Interviewer: A glutamate juts from a strand in the middle of this site, offering a negative charge among mostly small or nonpolar neighbours. The target is spore protein SP21 from Planctomycetia, possibly just one domain, and the binder is a nanobody.

Target: MSRPHEGGTPFQALEREFFRMIKDAFQTSGTAPEPAEASVADAEPFAPLVDVFETAEETLILVDLPGVDPAGVEITAEGDVLTIKGDRPVDGPPQPVRGLRERRTGAFARQIPLNREVDLDAARAEARDGVLAIRLPRPPARKPRTIPIRTG

Starting nanobody: QVQLQESGGGLVQAGGSLKLSCTASGLTDDLQTMGWFRQIARKKREFVASISRGGGIINYLDSVKGRFIISRDDAKNTLYLQMNSLKPEDTAVYYCAASRAILLGRLPEKYKYWGQGTQVTVSS

This is the structural model for those sequences.
């Protein structure tokens, strides 16, 4: 089986565009501002753990953010994707540099695809005991459009 | 792109009331959080209150909670601060601020748009 039409040019152009998109994505995601060390070329914001629940009334998102002041949390939406951003400060002794370090610190970002429509204007949020709860109600129902009939 | 203009400041005696307004103009359709900050001479700007579009997320500085009421009229692109039981320590320049993000808090660096401020003076 062969496909000789147009040589290989459309395939090669598509392949180049794919690799360009991959390089752009790596550059966007591969850099964290770690100025002192610069030893982690791929450092990026960490992604907090989330649960997403969808009911008839709302989408509820729970985000694990222990040690984070909710005042620094920012929630944005682009299309059907919600983004949660902020910064978790480094805790611990001021001098030690050795030891087991499993806790993620510094800038965080989590993108959450929304499977159902939400009304961002009615969003509610509450933080308690290191968990951020974001409640996004369903949009208001749309009214049917009525076409007027002229009676002259 | 967005301009904010405060009004309603002035001189008032302790125990009195004052209502601040802030009108947003320009590309305002997607302003999500609006808030009030205040600056007492030679100090950092202090968060006073914030409100999300639609009113679902409201925050207050603890010392004004119960005395100040933030509200907004999204149809008029106007933010309000009703200040009751005013005290001399409420004397400050009050600034309106806004962001296109839903903000849970109080950090001035998260607000992209700012007004020029209105003076509130509370006399003893």
């Amino acid at each position: 089986m062969s496909r000789p039409h147009e040589g290989g040019t459309p395939f090669q152009a598509l392949e180049r565009e794919f690799f360009r998109m991959i390089k752009d994505a790596f550059q966007t995601s591969g850099t964290a501002p770690e100025p002192a060390e610069a030893s982690v070329a791929d450092a990026e914001p960490f992604a907090p753990l989330v649960d997403v629940f969808e009911t008839a009334e709302e989408t509820l998102i729970l985000v694990d953010l222990p040690g984070v002041d909710p005042a620094g949390v920012e929630i944005t939406a682009e299309g059907d994707v919600l983004t949660i951003k902020g910064d978790r400060p480094v805790d611990g002794p001021p001098q030690p540099v050795r030891g087991l370090r499993e806790r993620r610190t510094g800038a965080f970002a989590r993108q959450i695809p929304l499977n159902r429509e939400v009304d961002l204007d009615a969003a509610r949020a509450e933080a308690r005991d290191g968990v951020l709860a974001i409640r996004l109600p369903r949009p208001p129902a749309r009214k049917p459009r009525t076409i007027p009939i002229r009676t002259g | 792109q967005v301009q904010l203009q405060e009004s309603g400041g002035g001189l008032v005696q302790a125990g009195g009331s004052l209502k601040l307004s802030c009108t947003a103009s320009g590309l305002t359709d997607d302003l999500q959080t609006m808030g009030w900050f205040r600056q007492i001479a030679r100090k950092k700007r202090e968060f006073v209150a914030s409100i999300s579009r639609g009113g679902g997320i409201i925050n207050y500085l603890d010392s004004v909670k119960g005395r100040f009421i933030i509200s907004r009229d999204d149809a008029k692109n106007t933010l309000y601060l009703q200040m009751n039981s005013l005290k001399p320590e409420d004397t400050a320049v009050y600034y309106c601020a806004a962001s296109r993000a839903i903000l849970l808090g109080r950090l001035p660096e998260k607000y992209k748009y700012w007004g020029q401020g209105t003076q509130v003076t509370v006399s003893s």

How do they meet?

Designer: Every verdict on binding here rests on a modelled interface, so structures and outcomes are computed, not measured. Numbering is sequential along each chain, with no antibody scheme.

The glutamate is the target's Glu74, which forms a salt bridge with the binder's Lys110. Also in CDR3, Ile102 and Leu104 make backbone hydrogen bonds to the target's Ile75 and Val73. In CDR2, Arg53 pairs with the target's Asp121, and Ile57 lies across its Ala123, Arg124 and Ala125.

Interviewer: What do Ser52Met in CDR2 and Ala101Lys in CDR3 do to the nanobody?

Designer: They make a poorer predicted binder. Ser52 grazes the target's Ala123 and Ala101 rests against Glu74, but the variant has no reliable placement. Lysine might seem to suit a glutamate, yet either longer side chain could crowd the interface.

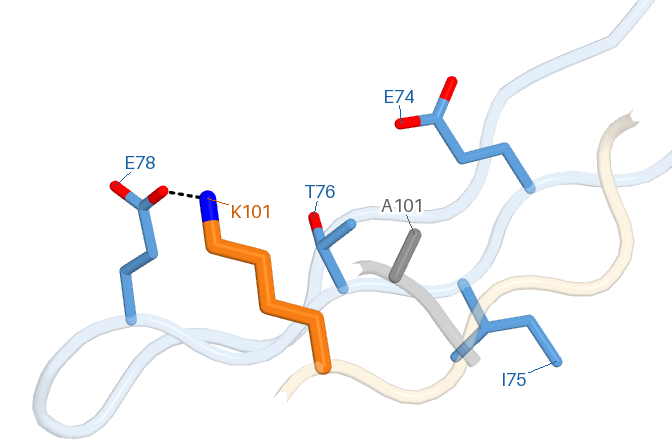
Ala101Lys near the target's Glu74, Ile75 and Thr76, with the old side chain gray, the new one orange and target residues blue. The close-ups each come from a single predicted structure, whose polar contacts are dashed; the text goes by what most predictions agree on, which may be fewer bonds.

Interviewer: And Gly56Leu with Leu107Gly?

Designer: Predicted affinity is lower, and the pose becomes uncertain. Gly56 in CDR2 skims the target's Ala123 and Arg124, while Leu107 in CDR3 covers its Gly72. Adding bulk at one spot or removing cover at the other could be responsible.

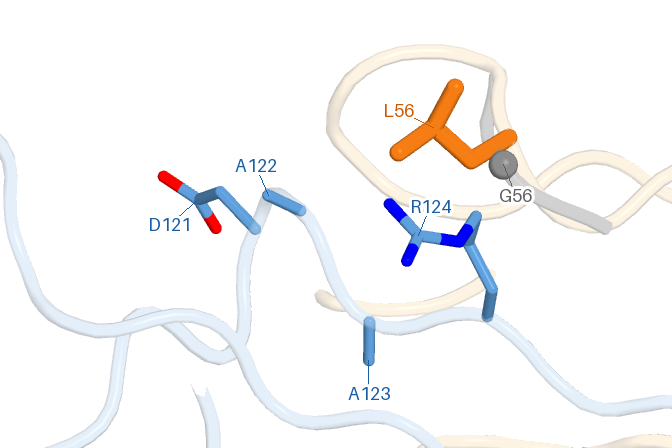
Gly56Leu beside the target's Asp121, Ala123 and Arg124.

Interviewer: How about Asp30Val with Leu103Tyr?

Designer: This variant scores above the start and becomes the best design so far. Position 30, in CDR1, makes no lasting contact either way. Leu103 leans on the target's Glu74, whereas tyrosine reaches Pro70, Val73 and Ile75 and hydrogen-bonds to the backbones of Pro70 and Ile75.

The binder's Arg106 gains a salt bridge to Asp69, Ile102 meets Leu120, and Leu104 trades its packing against Val73 and Leu132 for Glu74. These shifts may help, but neither change can be credited alone.

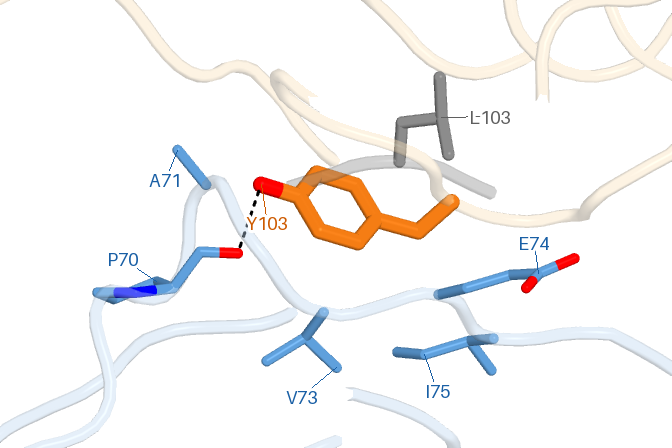
Leu103Tyr with the target's Pro70, Val73, Glu74 and Ile75.

Interviewer: From there, what about Ile57Leu and Tyr103Asp?

Designer: Together they are predicted to be very harmful, leaving no trustworthy pose. Leucine reshapes the contact with the target's Ala123 to Ala125. Aspartate replaces a ring with a negative charge near Glu74, which may repel it.

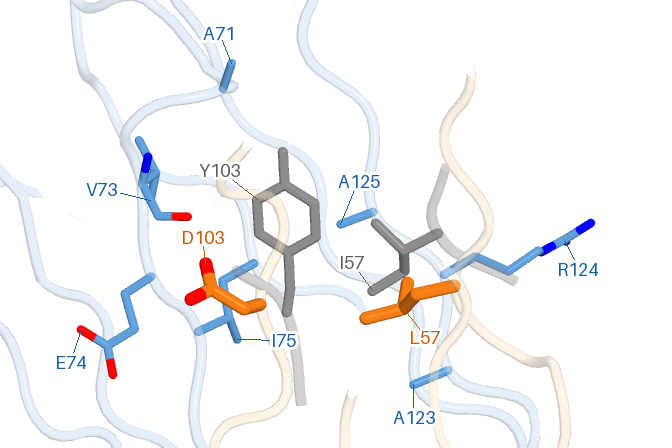
Tyr103Asp and Ile57Leu near the target's Glu74, Ile75, Ala123 and Ala125.

Interviewer: And a positive charge, Tyr103Arg?

Designer: That is a far poorer predicted binder, with no settled placement. Tyrosine sits among the target's nonpolar Pro70, Val73 and Ile75, so I infer that this patch tolerates charge badly, despite Glu74 nearby.

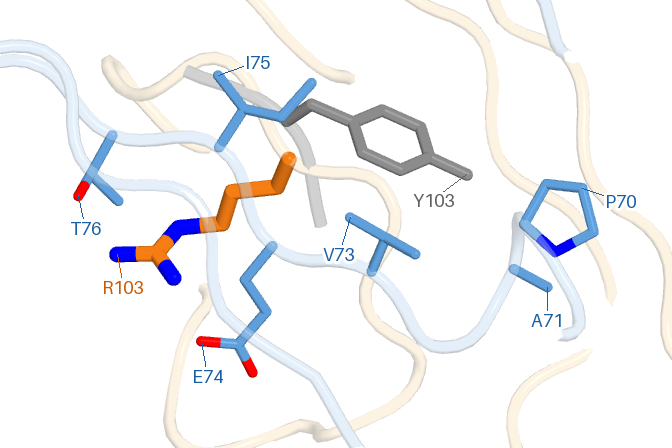
Tyr103Arg by the target's Pro70, Val73, Glu74 and Ile75.

Interviewer: What happens with Ala101Glu and Arg106Ile?

Designer: Predicted affinity is much lower, and the model cannot place the binder with confidence. Ala101 now only brushes the target's Glu74, Ile75 and Thr76, and glutamate would bring like charges together. Isoleucine also cannot keep arginine's salt bridge to Asp69.

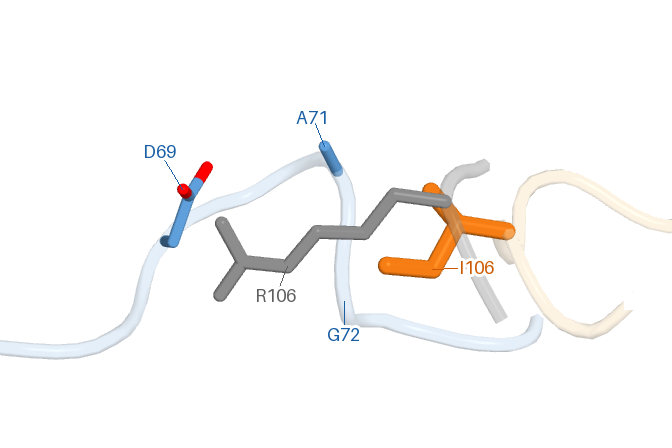
Arg106Ile next to the target's Asp69, Ala71 and Gly72.

Interviewer: What does Gly54Leu do in CDR2?

Designer: It scores far below the best design so far. Gly54 makes only glancing contact with the target's Asp121, and the variant yields no dependable pose. Leucine may not fit, or the loop may need backbone angles that glycine allows.

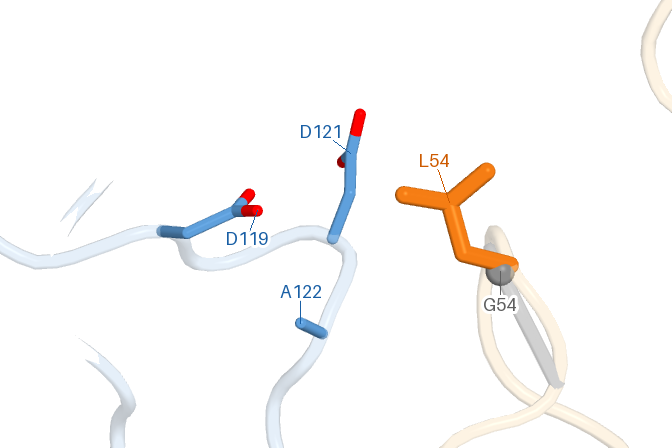
Gly54Leu, laid onto the earlier design's pose, near the target's Asp119, Asp121 and Ala122.

Interviewer: And Ser52Gly with Arg106Ser?

Designer: The pair is predicted to be strongly harmful, and the docking is unresolved. Glycine removes the small side chain beside the target's Ala123 and may loosen CDR2. Serine at 106 lacks the reach and charge to pair with Asp69. Either could contribute.

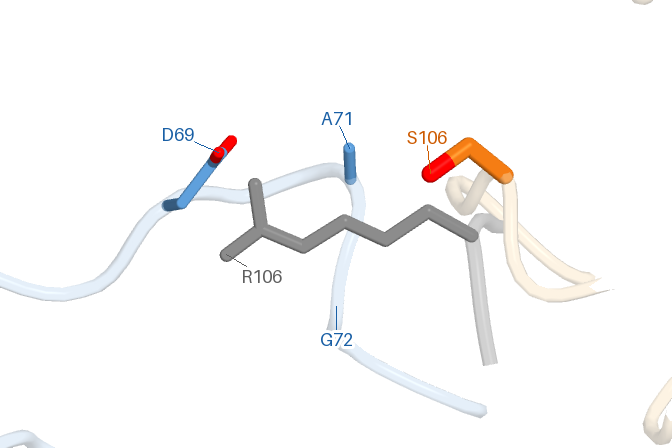
Arg106Ser with the target's Asp69, Ala71 and Gly72.

Interviewer: How does Leu107Ile fare?

Designer: It is predicted to be harmless, with no real gain, so leucine stays. Both side chains cover the target's Gly72, which suggests that similar nonpolar bulk serves equally well.

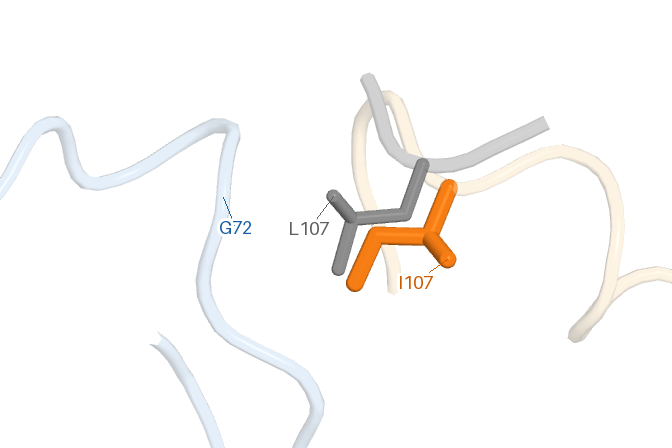
Leu107Ile beside the target's Gly72.

Interviewer: What about Arg53Glu with Tyr103His?

Designer: That gives a much poorer predicted binder, without a convincing pose. Arg53 lies against the target's Asp121, so glutamate would set acid against acid. Histidine is smaller and more polar than tyrosine and may cover Pro70, Val73 and Ile75 less well.

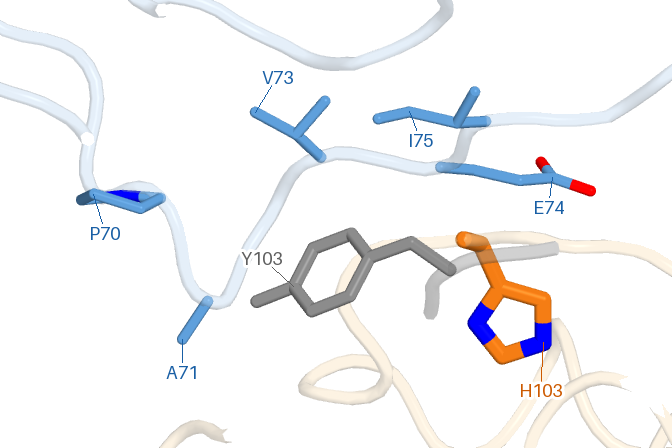
Tyr103His, laid onto the earlier design's pose, near the target's Pro70, Val73 and Ile75.

Interviewer: And Arg106Ile by itself?

Designer: Predicted affinity is lower. The backbone hydrogen bond to the target's Ala71 survives, and the binder's Gly105 gains one to Val73. But the salt bridge to Asp69 and the packing against Ala71 disappear, so arginine's side chain appears to matter.

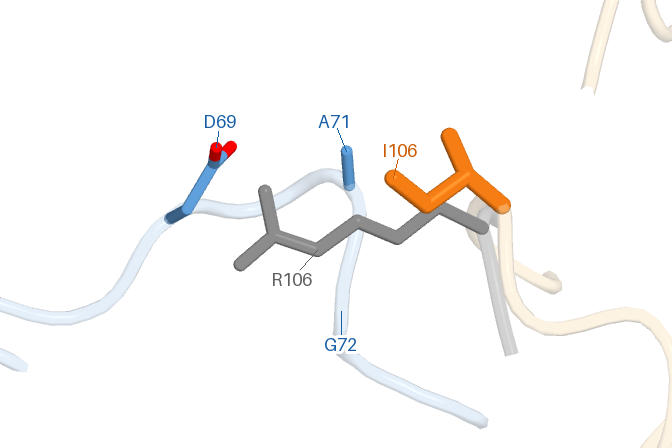
Arg106Ile alone, with the target's Asp69, Ala71 and Gly72.

Interviewer: What follows from Gly56Ile and Asn59Asp in CDR2?

Designer: The variant scores far below the best design so far, and its position is uncertain. Gly56 passes close to the target's Ala123 to Ala125, where isoleucine may be too bulky. Asn59 touches Ala71, and aspartate would add negative charge beside a loop already carrying Asp69.

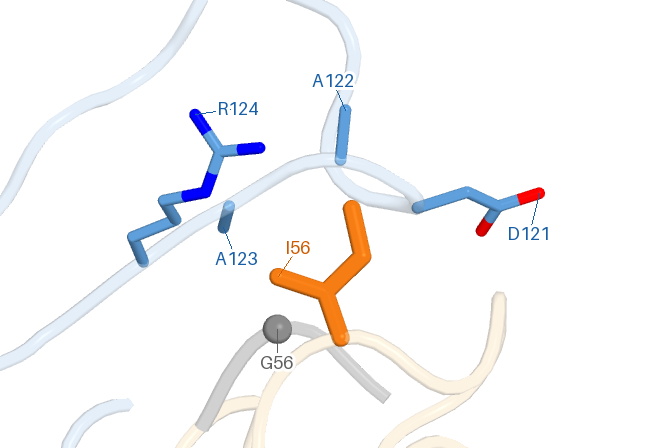
Gly56Ile near the target's Ala122, Ala123 and Arg124.

Interviewer: How about Tyr103Leu with Leu107Asn?

Designer: Predicted affinity is far lower, with no reliable pose. Leucine gives up the ring and hydroxyl near the target's Pro70, while asparagine puts a polar amide over Gly72. This pair cannot tell us which matters.

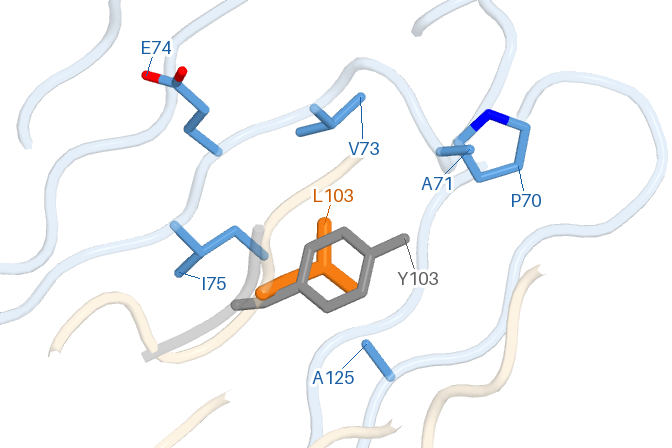
Tyr103Leu among the target's Pro70, Val73, Ile75 and Ala125.

Interviewer: And Tyr103Lys with Leu107Phe?

Designer: They are predicted to be very harmful, and no clear pose emerges. Lysine brings charge to the target's nonpolar patch around Ile75, as arginine does. Phenylalanine may also be too large over Gly72.

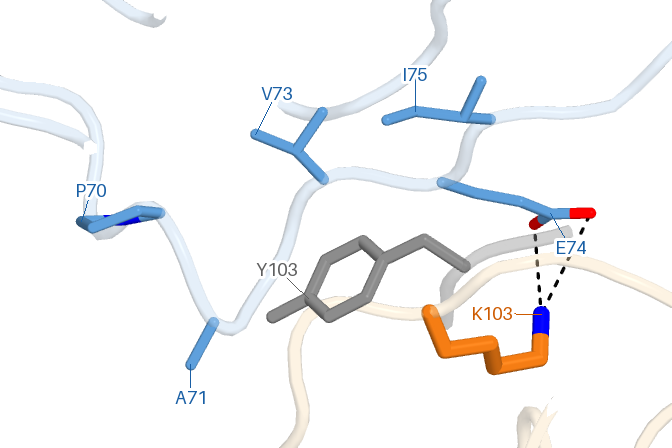
Tyr103Lys by the target's Pro70, Val73, Glu74 and Ile75.

Interviewer: What do Leu31Arg and Ile57Phe do?

Designer: They make a better predicted binder, now the best design so far. Position 31 in CDR1 has no consistent target contact before or after. Phenylalanine exchanges isoleucine's packing along the target's Ala123 to Ala125 for light contact with Pro70 and Ala125, and the binder's Ile102 loses Leu120. The contacts don't explain the gain, and neither change is isolated.

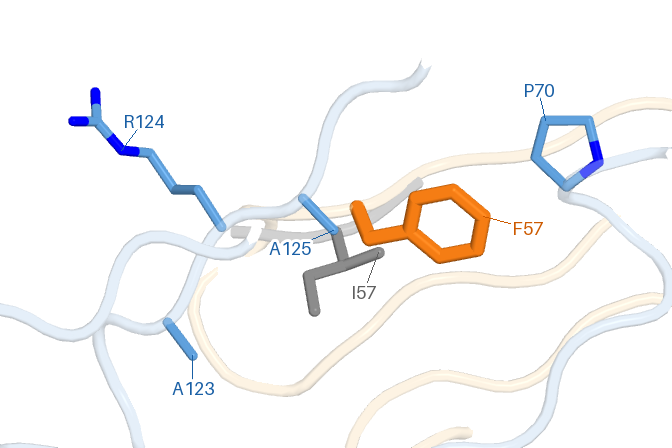
Ile57Phe with the target's Pro70, Ala123, Arg124 and Ala125.

Interviewer: On that design, what does Tyr103Leu do?

Designer: It is predicted to be helpful and is kept. Here tyrosine contacts the target's Pro70, Val73, Ile75, Ala125 and Leu132. Leucine keeps the backbone hydrogen bond to Ile75 and nestles against Ile75 and Ala123, giving up the bond to Pro70.

Phe57 now rests on Pro70 and Ala125, so the two rings may have been competing for space. Leucine's earlier setback comes with Asn107 and without Phe57 or Arg31, so its value seems to depend on context.

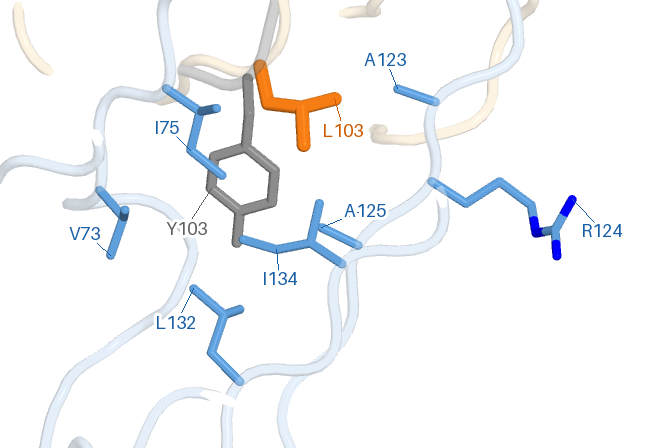
Tyr103Leu near the target's Val73, Ile75, Ala123 and Ala125.

Interviewer: Which design is best overall?

Designer: This one, carrying Asp30Val, Leu31Arg and Ile57Phe, with position 103 back to leucine. Its predicted affinity is far higher than the start's, and its modelled interface is confident.

Final nanobody: QVQLQESGGGLVQAGGSLKLSCTASGLTDVRQTMGWFRQIARKKREFVASISRGGGFINYLDSVKGRFIISRDDAKNTLYLQMNSLKPEDTAVYYCAASRAILLGRLPEKYKYWGQGTQVTVSS

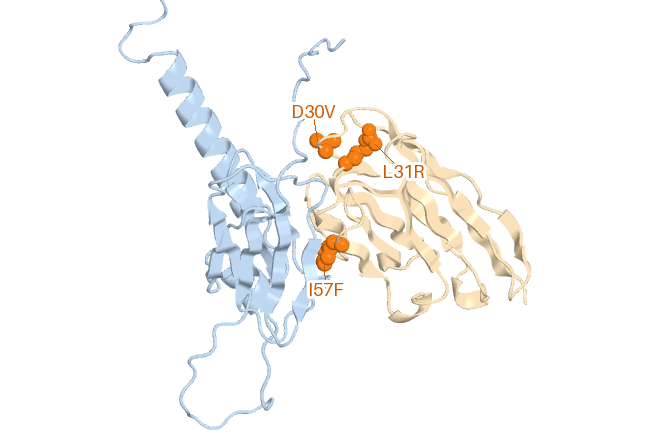
The whole final complex, with the target pale blue, the binder pale orange and side chains that differ from the start as orange spheres.

Interviewer: So what does this target want from a binder?

Designer: The predictions favor a nonpolar centre flanked by positive charges. The binder's Ile102 and Leu103 pack against the target's Ile75 and hydrogen-bond to its backbone, Leu104 leans on Glu74, Phe57 covers Pro70 and Ala125, and Asn59 touches Ala71. Around them, Arg53, Arg106 and Lys110 pair with Asp121, Asp69 and Glu74, though only Arg106 is tested alone.

They also favor glycine at binder position 54 and probably at 56, whose backbone bonds to the target's Ala125. Position 107 takes leucine or isoleucine, and 103 suits leucine or tyrosine depending on its neighbours. Avoid charge at 103, bulk at those glycines and loss of Arg106. On the weaker evidence of paired changes, avoid new acids facing the target's own as well.